The target was a bacterial nitroreductase/quinone reductase family protein.

Target sequence: MSAEPKYLYLITTGRRSGRPRRIEIWFTRHDGRYYLVAEHGSKAQWVQNLLADPAVRVRVGSRRFRGLARVVDRRGERSLVGVIRKLSEAKYGWGDGLVVEITPPRRAHPAR

Starting antibody Fv, with VH and VL each numbered sequentially: VH: QVQLVQSGAEVKKPGSSVKVSCKASGGSKVSYDISWVRQAPGQGLEYLGEVFVHSGETNYNKKFKGRVTITADKSTSTAYMELSSLRSEDTAVYYCARNGVNPDQPGNKFAYWGQGTMVTVSS VL: DVVMTQSPLSLPVTLGQPASISCRSSQSLDDFDKPILLNWFQQRPGQSPRRLIYKVSDRDSGVPDRFSGSGSGTDFTLKISRVEAEDVGVYYCMQDDKFPATFGQGTKLEIK

Predicted complex (target, then binder):
């Protein structure tokens, strides 16, 4: 069993260009979903891209899938935000940022 | 402002070991990697390995596997690089470097560099 | 390991003139899933290296806009539009796509 990957690769659609935009980012897993934490919140370009088009592509290790991304509601989902921040703190030593959730389809699809 | 301060110059005999420290200060509280790079006199840059300060997880350049040990003490924000079985070819300036640390842009490595530590290996 | 080859190794330049440094990797650094991890560093005489450019073309804070980076695949270029006296030093490219990180041999820029 290999260790959990350190990074997730997220591909969003550029909101102005329509082109794929790739980032390497820390992540955690919870309840079959993937969670990212944005240090600069909604100012981050990748966050703005997924707000405009929530369809994203993801690579984690050898797994690839298409998913739907959303910003987790800080006020309405305080328990989830708290859990994710603790998971990120445990894995990376930091978790204080805007939480983004990526939901894979009911079954992950191979990336094209 | 991120600063990396390294321990002072060392003169060592062949066959001995050296341990260089790198203390990080300033910047975001977000954890980071510390990488180690060396430069022999008049030569280019050579990567040795890295440590993620939070977990202590390391990756080593296989060229130095078995001779290099990289550790971190997150309570003091200090990383250490120890090189054993020293040879004259290990004479170099040893640098630590850290990423620019933004958890949503972690491919931002080698953003900040220490001042370098001269290690001289002579008989 | 990925071999990084720089050209030229010595670059005498007249003040105010452009300079161009080539960096070639032994393997493609392109990846459909992640950004191209190709960086440029400057080392002034007697100083530590300083990162100028990361991810091919992103300038670090405080780096003058006369420095620009470009390229893809195996071929990358650092350009200085107008060389100034403070630009004297050795320039290194580095890939961080395939472990271990590897540097080019360096290009020594001198004022002639």
């Amino acid at each position: 069993m290999s260790a959990e990957p350190k990074y997730l690769y997220l591909i969003t659609t550029g909101r102005r260009s329509g082109r794929p935009r790739r980032i390497e980012i820390w992540f955690t897993r919870h309840d079959g979903r993937y969670y990212l934490v944005a240090e600069h919140g909604s100012k981050a370009q990748w966050v703005q891209n997924l707000l405009a088009d929530p369809a994203v592509r993801v690579r984690v290790g050898s797994r690839r899938f298409r998913g739907l991304a959303r910003v987790v509601d800080r006020r309405g989902e305080r328990s989830l935000v708290g859990v994710i921040r603790k998971l990120s703190e445990a894995k990376y030593g930091w978790g204080d940022g805007l939480v983004v959730e990526i939901t894979p389809p009911r079954r992950a699809h191979p990336a094209r | 402002q991120v600063q990396l301060v390294q321990s002072g110059a060392e003169v060592k005999k062949p066959g001995s070991s050296v341990k260089v420290s790198c203390k990080a200060s300033g910047g975001s509280k977000v954890s980071y990697d510390i990488s180690w790079v060396r430069q022999a006199p008049g030569q280019g840059l050579e990567y040795l390995g890295e440590v993620f300060v939070h977990s202590g997880e390391t990756n080593y350049n296989k060229k130095f596997k078995g001779r290099v040990t990289i550790t971190a003490d997150k309570s003091t924000s200090t990383a250490y690089m120890e090189l054993s079985s020293l040879r004259s070819e290990d004479t170099a300036v040893y640098y630590c470097a850290r990423n620019g640390v933004n958890p949503d842009q972690p491919g931002n490595k080698f953003a900040y560099w220490g001042q370098g530590t001269m290690v001289t290996v002579s008989s | 390991d990925v071999v990084m080859t720089q050209s030229p190794l010595s670059l005498p330049v007249t003040l105010g003139q452009p300079a161009s440094i080539s960096c070639r990797s032994s393997q493609s650094l392109d990846d459909f899933d992640k950004p191209i991890l190709l960086n440029w560093f400057q080392q002034r005489p007697g100083q530590s290296p300083r990162r100028l450019i990361y991810k091919v073309s992103d300038r670090d804070s405080g780096v003058p806009d006369r420095f620009s980076g470009s390229g893809s695949g195996t071929d990358f270029t650092l350009k200085i539009s107008r060389v100034e006296a403070e630009d004297v030093g050795v320039y290194y490219c580095m890939q961080d796509d395939k472990f271990p990180a590897t540097f080019g041999q360096g290009t020594k820029l001198e004022i002639k």

All complexes were modelled, and the binding outcomes drawn from them were predictions rather than measurements.

## Trial 1: VH D104G and VL K34Y

Together, VH D104G and VL K34Y ranked far lower than the start, which remained the working design. VH Asp104 had hydrogen-bonded to target Trp46 and rested against Ile25 and Ala38, while VL Lys34 lay against target Tyr9. The variant could not be placed reliably on the target, and neither replacement could be blamed alone.

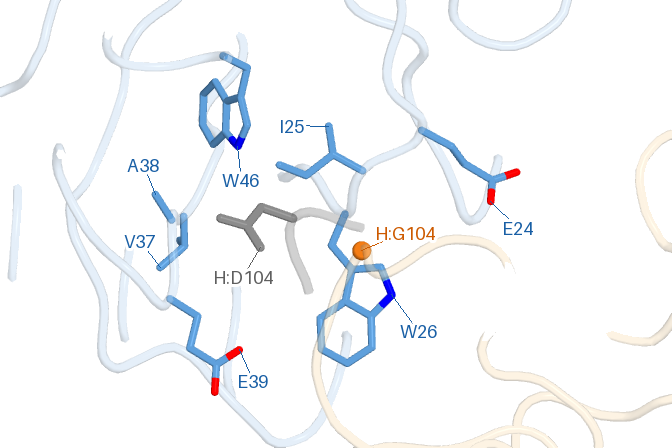
VH D104G near target Ile25, Ala38 and Trp46, with the old side chain gray, the new one orange and target residues blue. Dashes in these pictures mark polar contacts in a single prediction; the description keeps to bonds found in a majority of the models.

## Trial 2: VH V30R

VH V30R was predicted to boost binding and was carried forward. In CDR-H1, arginine kept valine's packing against target Trp26 and Trp94 and added a salt bridge to Glu39, probably because its long side chain could span both rings and acid. Nearby, VH Lys29 paired with target Glu89, and VH Ser31 gained hydrogen bonds to the backbone of target Tyr92, although VH Phe52 and His54 lost some aromatic packing.

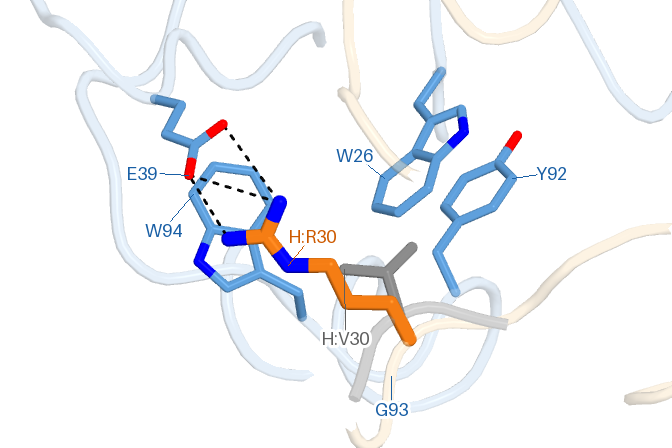
VH V30R near target Trp26, Glu39 and Trp94, with the old binder laid onto the new pose.

## Trial 3: VH D33R

VH D33R was predicted to diminish binding sharply and was dropped. The aspartate had formed a salt bridge with target Lys6 and a hydrogen bond with Tyr7. No dependable pose emerged with arginine, plausibly because it put a bulky positive group beside the lysine.

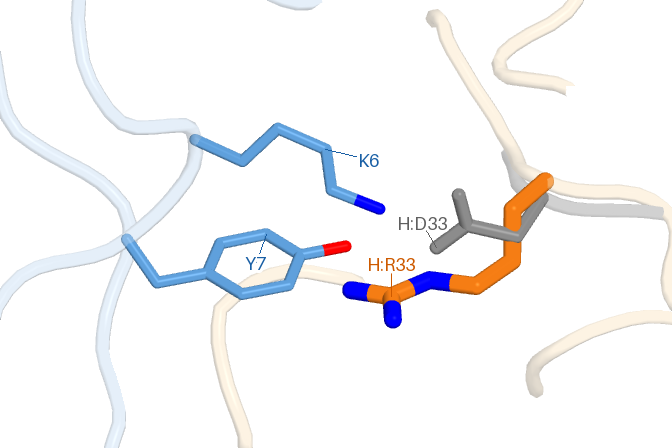
VH D33R near target Lys6 and Tyr7, with the variant laid onto the earlier pose.

## Trial 4: VH S31P and VL K34I

Combining VH S31P with VL K34I ranked far lower, and neither was kept. VH Ser31 had hydrogen-bonded to the backbone of target Tyr92, and VL Lys34 had touched target Tyr9. Proline lacks both a hydroxyl and a backbone NH and may have distorted CDR-H1, but the paired replacements and an uncertain pose left the cause unresolved.

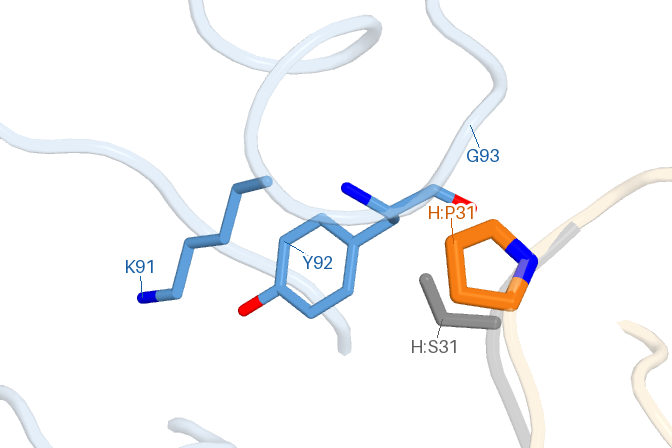
VH S31P near target Lys91, Tyr92 and Gly93, with the variant laid onto the earlier pose.

## Trial 5: VH N102S and VL L37K

The pair VH N102S and VL L37K ranked higher and entered the working design. VL Leu37 had made no lasting contact, whereas lysine formed a salt bridge with target Glu24. VH position 102 only exchanged a glancing contact with target Trp26 for one with Glu39, and VL Pro35 gained packing against target Tyr9. The new charge pair offered a plausible explanation, though neither replacement was tested alone.

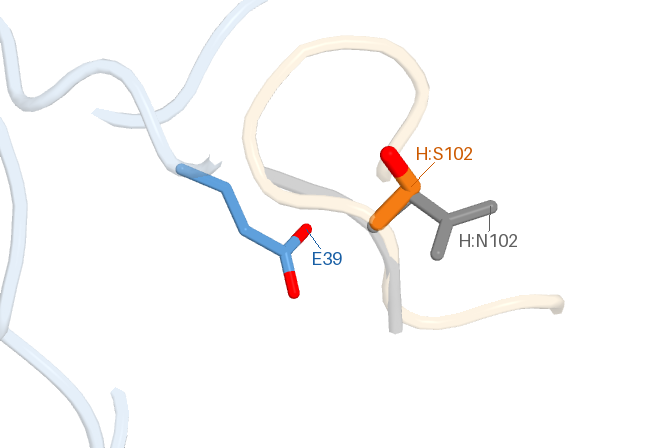
VH N102S near target Glu39.

## Trial 6: VH P103V

VH P103V left predicted binding about level and was not adopted. Like proline, valine in this CDR-H3 position sat against target Trp26, Glu39 and Trp94, but its backbone hydrogen bond went to Glu39 instead of Trp26. VH Ser31 lost its hold on target Tyr92 while VH Phe52 gained packing there, so gains and losses may have cancelled.

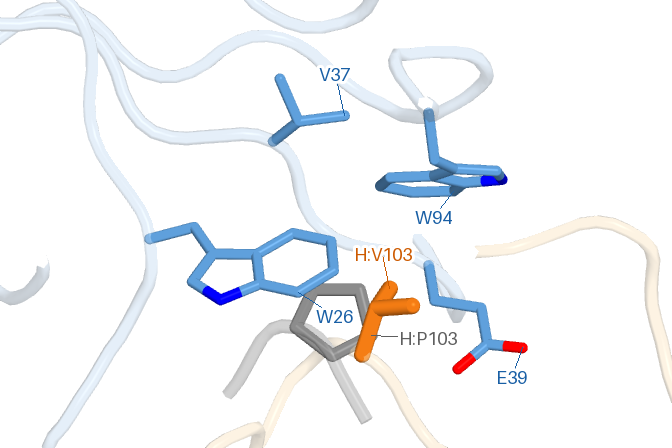
VH P103V among target Trp26, Glu39 and Trp94.

## Trial 7: VL D33I

With VL D33I the design ranked lower, so aspartate stayed. This CDR-L1 residue had formed salt bridges with target Arg59 and Arg64. Isoleucine touched both arginines and also reached target Tyr9 and Ile11, but wider nonpolar contact apparently could not make up for the lost charge pairing.

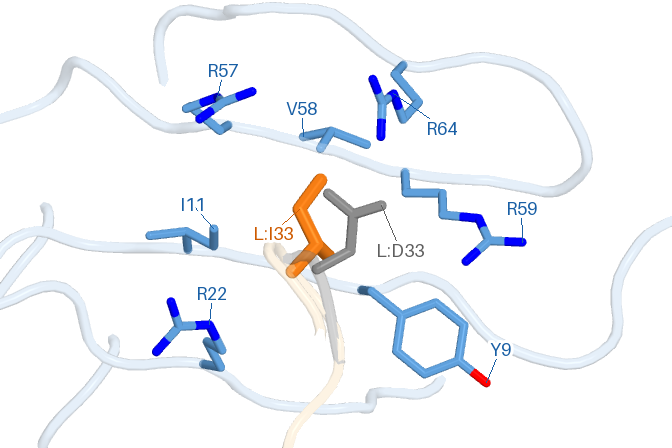
VL D33I near target Tyr9, Ile11, Arg59 and Arg64.

## Trial 8: VL K34Q

VL K34Q was predicted to diminish binding and was set aside. Glutamine kept lysine's packing against target Tyr9, removed a positive charge near Arg59 and hydrogen-bonded to both residues. Elsewhere, VH Glu50 paired with target Lys6, and VL Pro35 lost contact with target Tyr9. These mostly favorable changes did not explain the result.

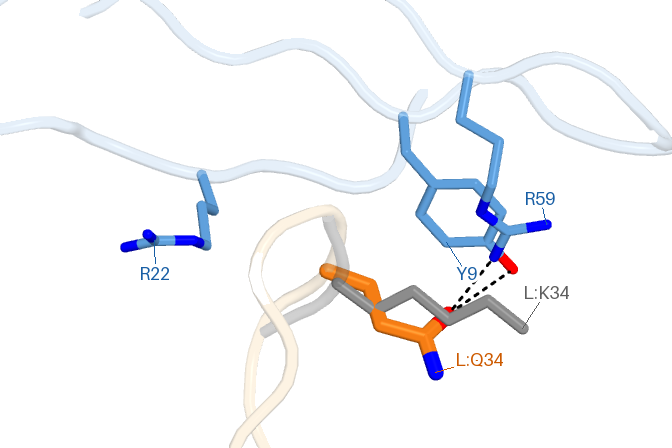
VL K34Q near target Tyr9, Arg22 and Arg59.

## Trial 9: VH R30Y

VH R30Y ranked lower, and the working design kept arginine. Tyrosine still lay against target Trp94, but lost Trp26 and met Glu39 with a hydrogen bond in place of the salt bridge. VH Ser31 also parted from target Tyr92 as VH Phe52 gained packing. Of valine, tyrosine and arginine, only arginine could pair its charge with Glu39, which may account for its advantage.

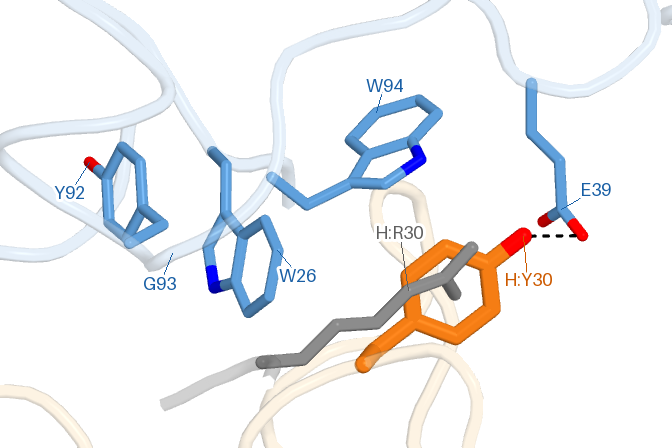
VH R30Y near target Trp26, Glu39 and Trp94.

## Trial 10: VL K34I and VL I36Y

VL K34I and VL I36Y were jointly predicted to diminish binding and were discarded. Position 34 shifted from target Tyr9 to Ile11 and Arg22, while position 36, previously without a stable contact, only grazed Arg22. VL Asp33 lost its salt bridge to target Arg59, and VL Phe32 its hydrogen bond to target Arg22, although VL Asp31 paired with target Arg59 and Arg64. The rearranged loop may have fitted less well, through either replacement or both.

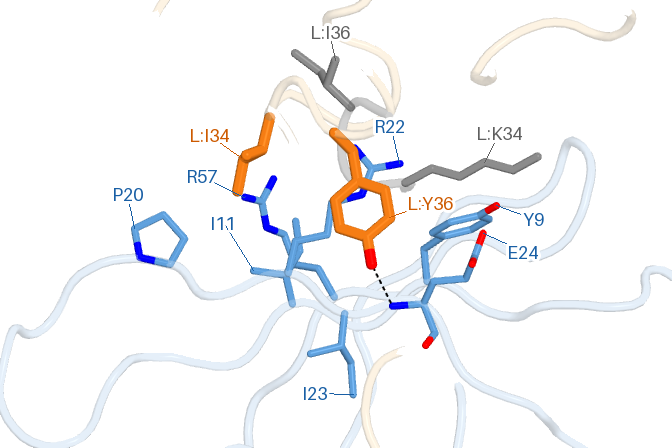
VL K34I and I36Y near target Tyr9, Ile11 and Arg22, with the old binder laid onto the new pose.

## Trial 11: VH D104V

The VH D104V variant ranked lower and was not retained. Valine preserved the packing against target Ile25 and Trp46 and added Ile23, but could not accept aspartate's hydrogen bond from Trp46. VH Pro106 also lost contact with target Glu24. The polar bond seemed to matter more than extra hydrophobic contact.

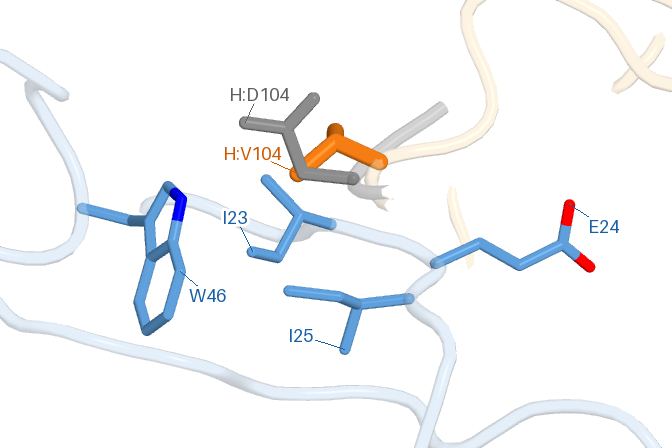
VH D104V near target Ile23, Ile25 and Trp46.

## Trial 12: VH D104F

VH D104F was predicted to diminish binding, leaving the working design unchanged. Phenylalanine touched only target Ile25, losing both packing and hydrogen bonding with Trp46. The backbone bonds from VH Pro103 to target Trp26 and from VH Ser31 to target Tyr92 also disappeared, suggesting that the large ring disturbed the wider fit.

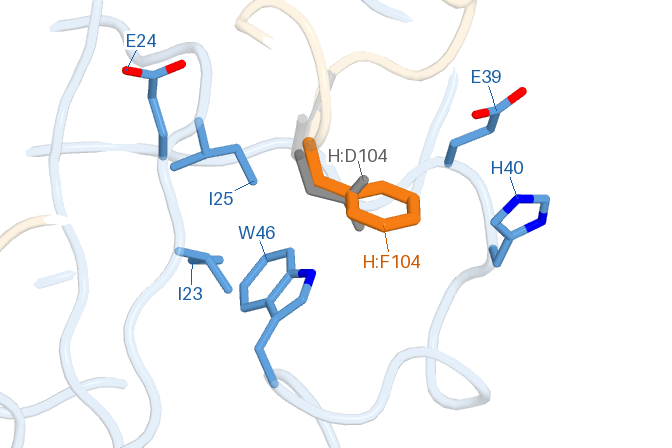
VH D104F near target Ile25 and Trp46.

## Trial 13: VH P103S

VH P103S ranked about the same as the working design, which kept proline. Serine retained the backbone bond to target Trp26 and the packing against Trp26 and Trp94. It traded packing against target Glu39 for hydrogen bonds to that residue and the Val37 backbone. Taken with the valine result, this suggested that the proline ring itself was dispensable.

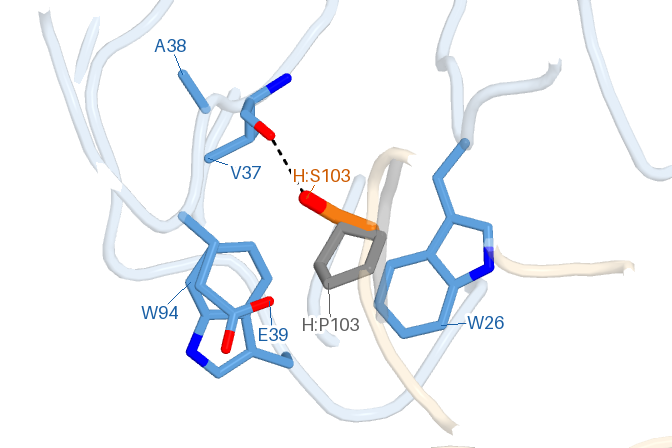
VH P103S among target Trp26, Val37, Glu39 and Trp94.

## Trial 14: VL P35L and VL K37P

VL P35L with VL K37P was predicted to diminish binding greatly, and both were dropped. VL Pro35 had nestled against target Tyr9, Arg22 and Ile23, and VL Lys37 had paired with target Glu24. The variant had no reliable placement. Losing the charge or moving a proline within CDR-L1 could each have contributed.

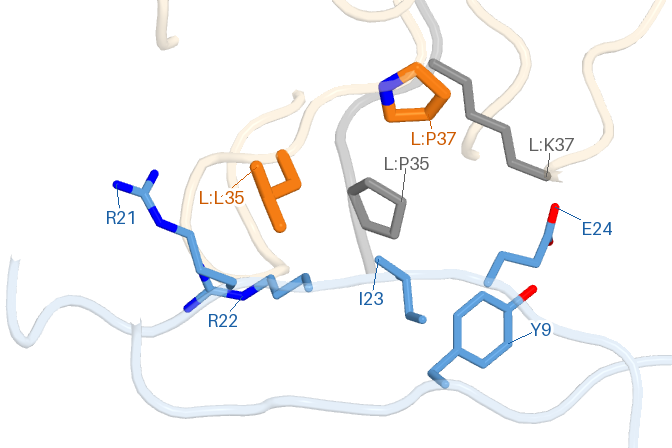
VL P35L and K37P near target Tyr9, Arg22, Ile23 and Glu24, with the variant laid onto the earlier pose.

## Trial 15: VH D104T

VH D104T ranked lower and was not carried forward. Threonine kept contact with target Ile25 and Trp46, but its hydroxyl did not reproduce the hydrogen bond to Trp46. Valine and phenylalanine had lost the same bond, making it the likeliest reason that aspartate was preferred.

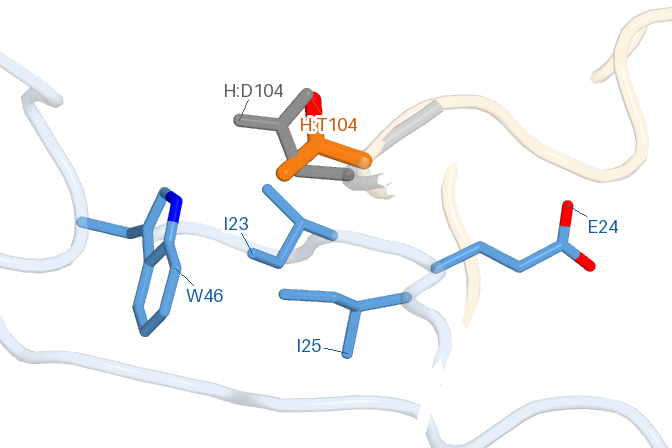
VH D104T near target Ile25 and Trp46.

## Trial 16: VH S55F

VH S55F was predicted to boost binding and joined the working design. Serine in this CDR-H2 position had made no consistent contact, whereas phenylalanine lay against target Lys6, Lys91 and Tyr92. VH Glu57 took over the salt bridge to target Lys6 from VH Asp33, while VH Ser31 and His54 gave up some hydrogen bonding to the target backbone. Packing the ring against the tyrosine and the lysines' hydrocarbon stems probably outweighed those losses.

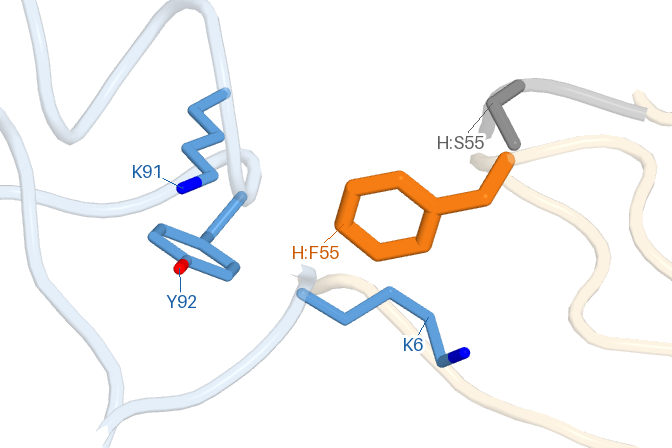
VH S55F near target Lys6, Lys91 and Tyr92.

## Final design and target preferences

The best design carried VH V30R, S55F and N102S with VL L37K. It ranked far higher than the start, and its interface was modelled with confidence.

Final sequence: VH: QVQLVQSGAEVKKPGSSVKVSCKASGGSKRSYDISWVRQAPGQGLEYLGEVFVHFGETNYNKKFKGRVTITADKSTSTAYMELSSLRSEDTAVYYCARNGVSPDQPGNKFAYWGQGTMVTVSS VL: DVVMTQSPLSLPVTLGQPASISCRSSQSLDDFDKPIKLNWFQQRPGQSPRRLIYKVSDRDSGVPDRFSGSGSGTDFTLKISRVEAEDVGVYYCMQDDKFPATFGQGTKLEIK

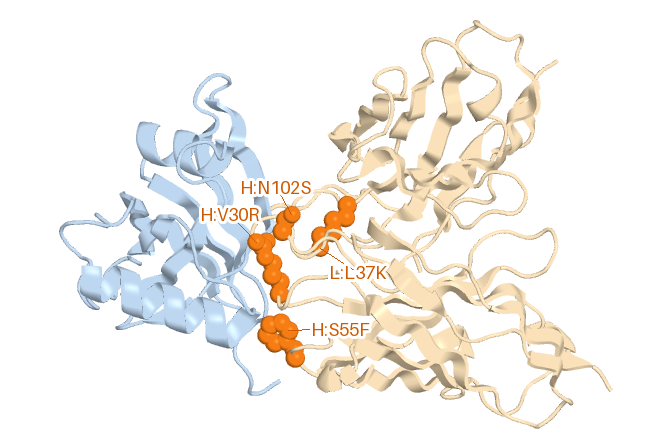
The whole final complex, with the target pale blue, the binder pale orange and side chains that differ from the start as orange spheres.

In VH, the predictions favored arginine at 30, reaching across target Trp26 and Trp94 to Glu39, an aromatic ring at 55 against target Lys6, Lys91 and Tyr92, and aspartate at 104, bonded to target Trp46. VH Ser31 held target Tyr92, and VH Pro106 and Gly107 lay along the target from Glu24 to Trp26. VH position 103 accepted proline, valine or serine.

In VL, they favored complementary charges: an acid at 33 facing target Arg57, Arg59 and Arg64, and probably lysine at 37 facing target Glu24. VL Lys34 and Pro35 supplied packing against target Tyr9.

The predictions argued against arginine at VH 33, glutamine at VL 34, and uncharged side chains at VH 30, VH 104 or VL 33, even where these added packing. Proline at VH 31 or VL 37 also looked risky, although each was tested only alongside another replacement.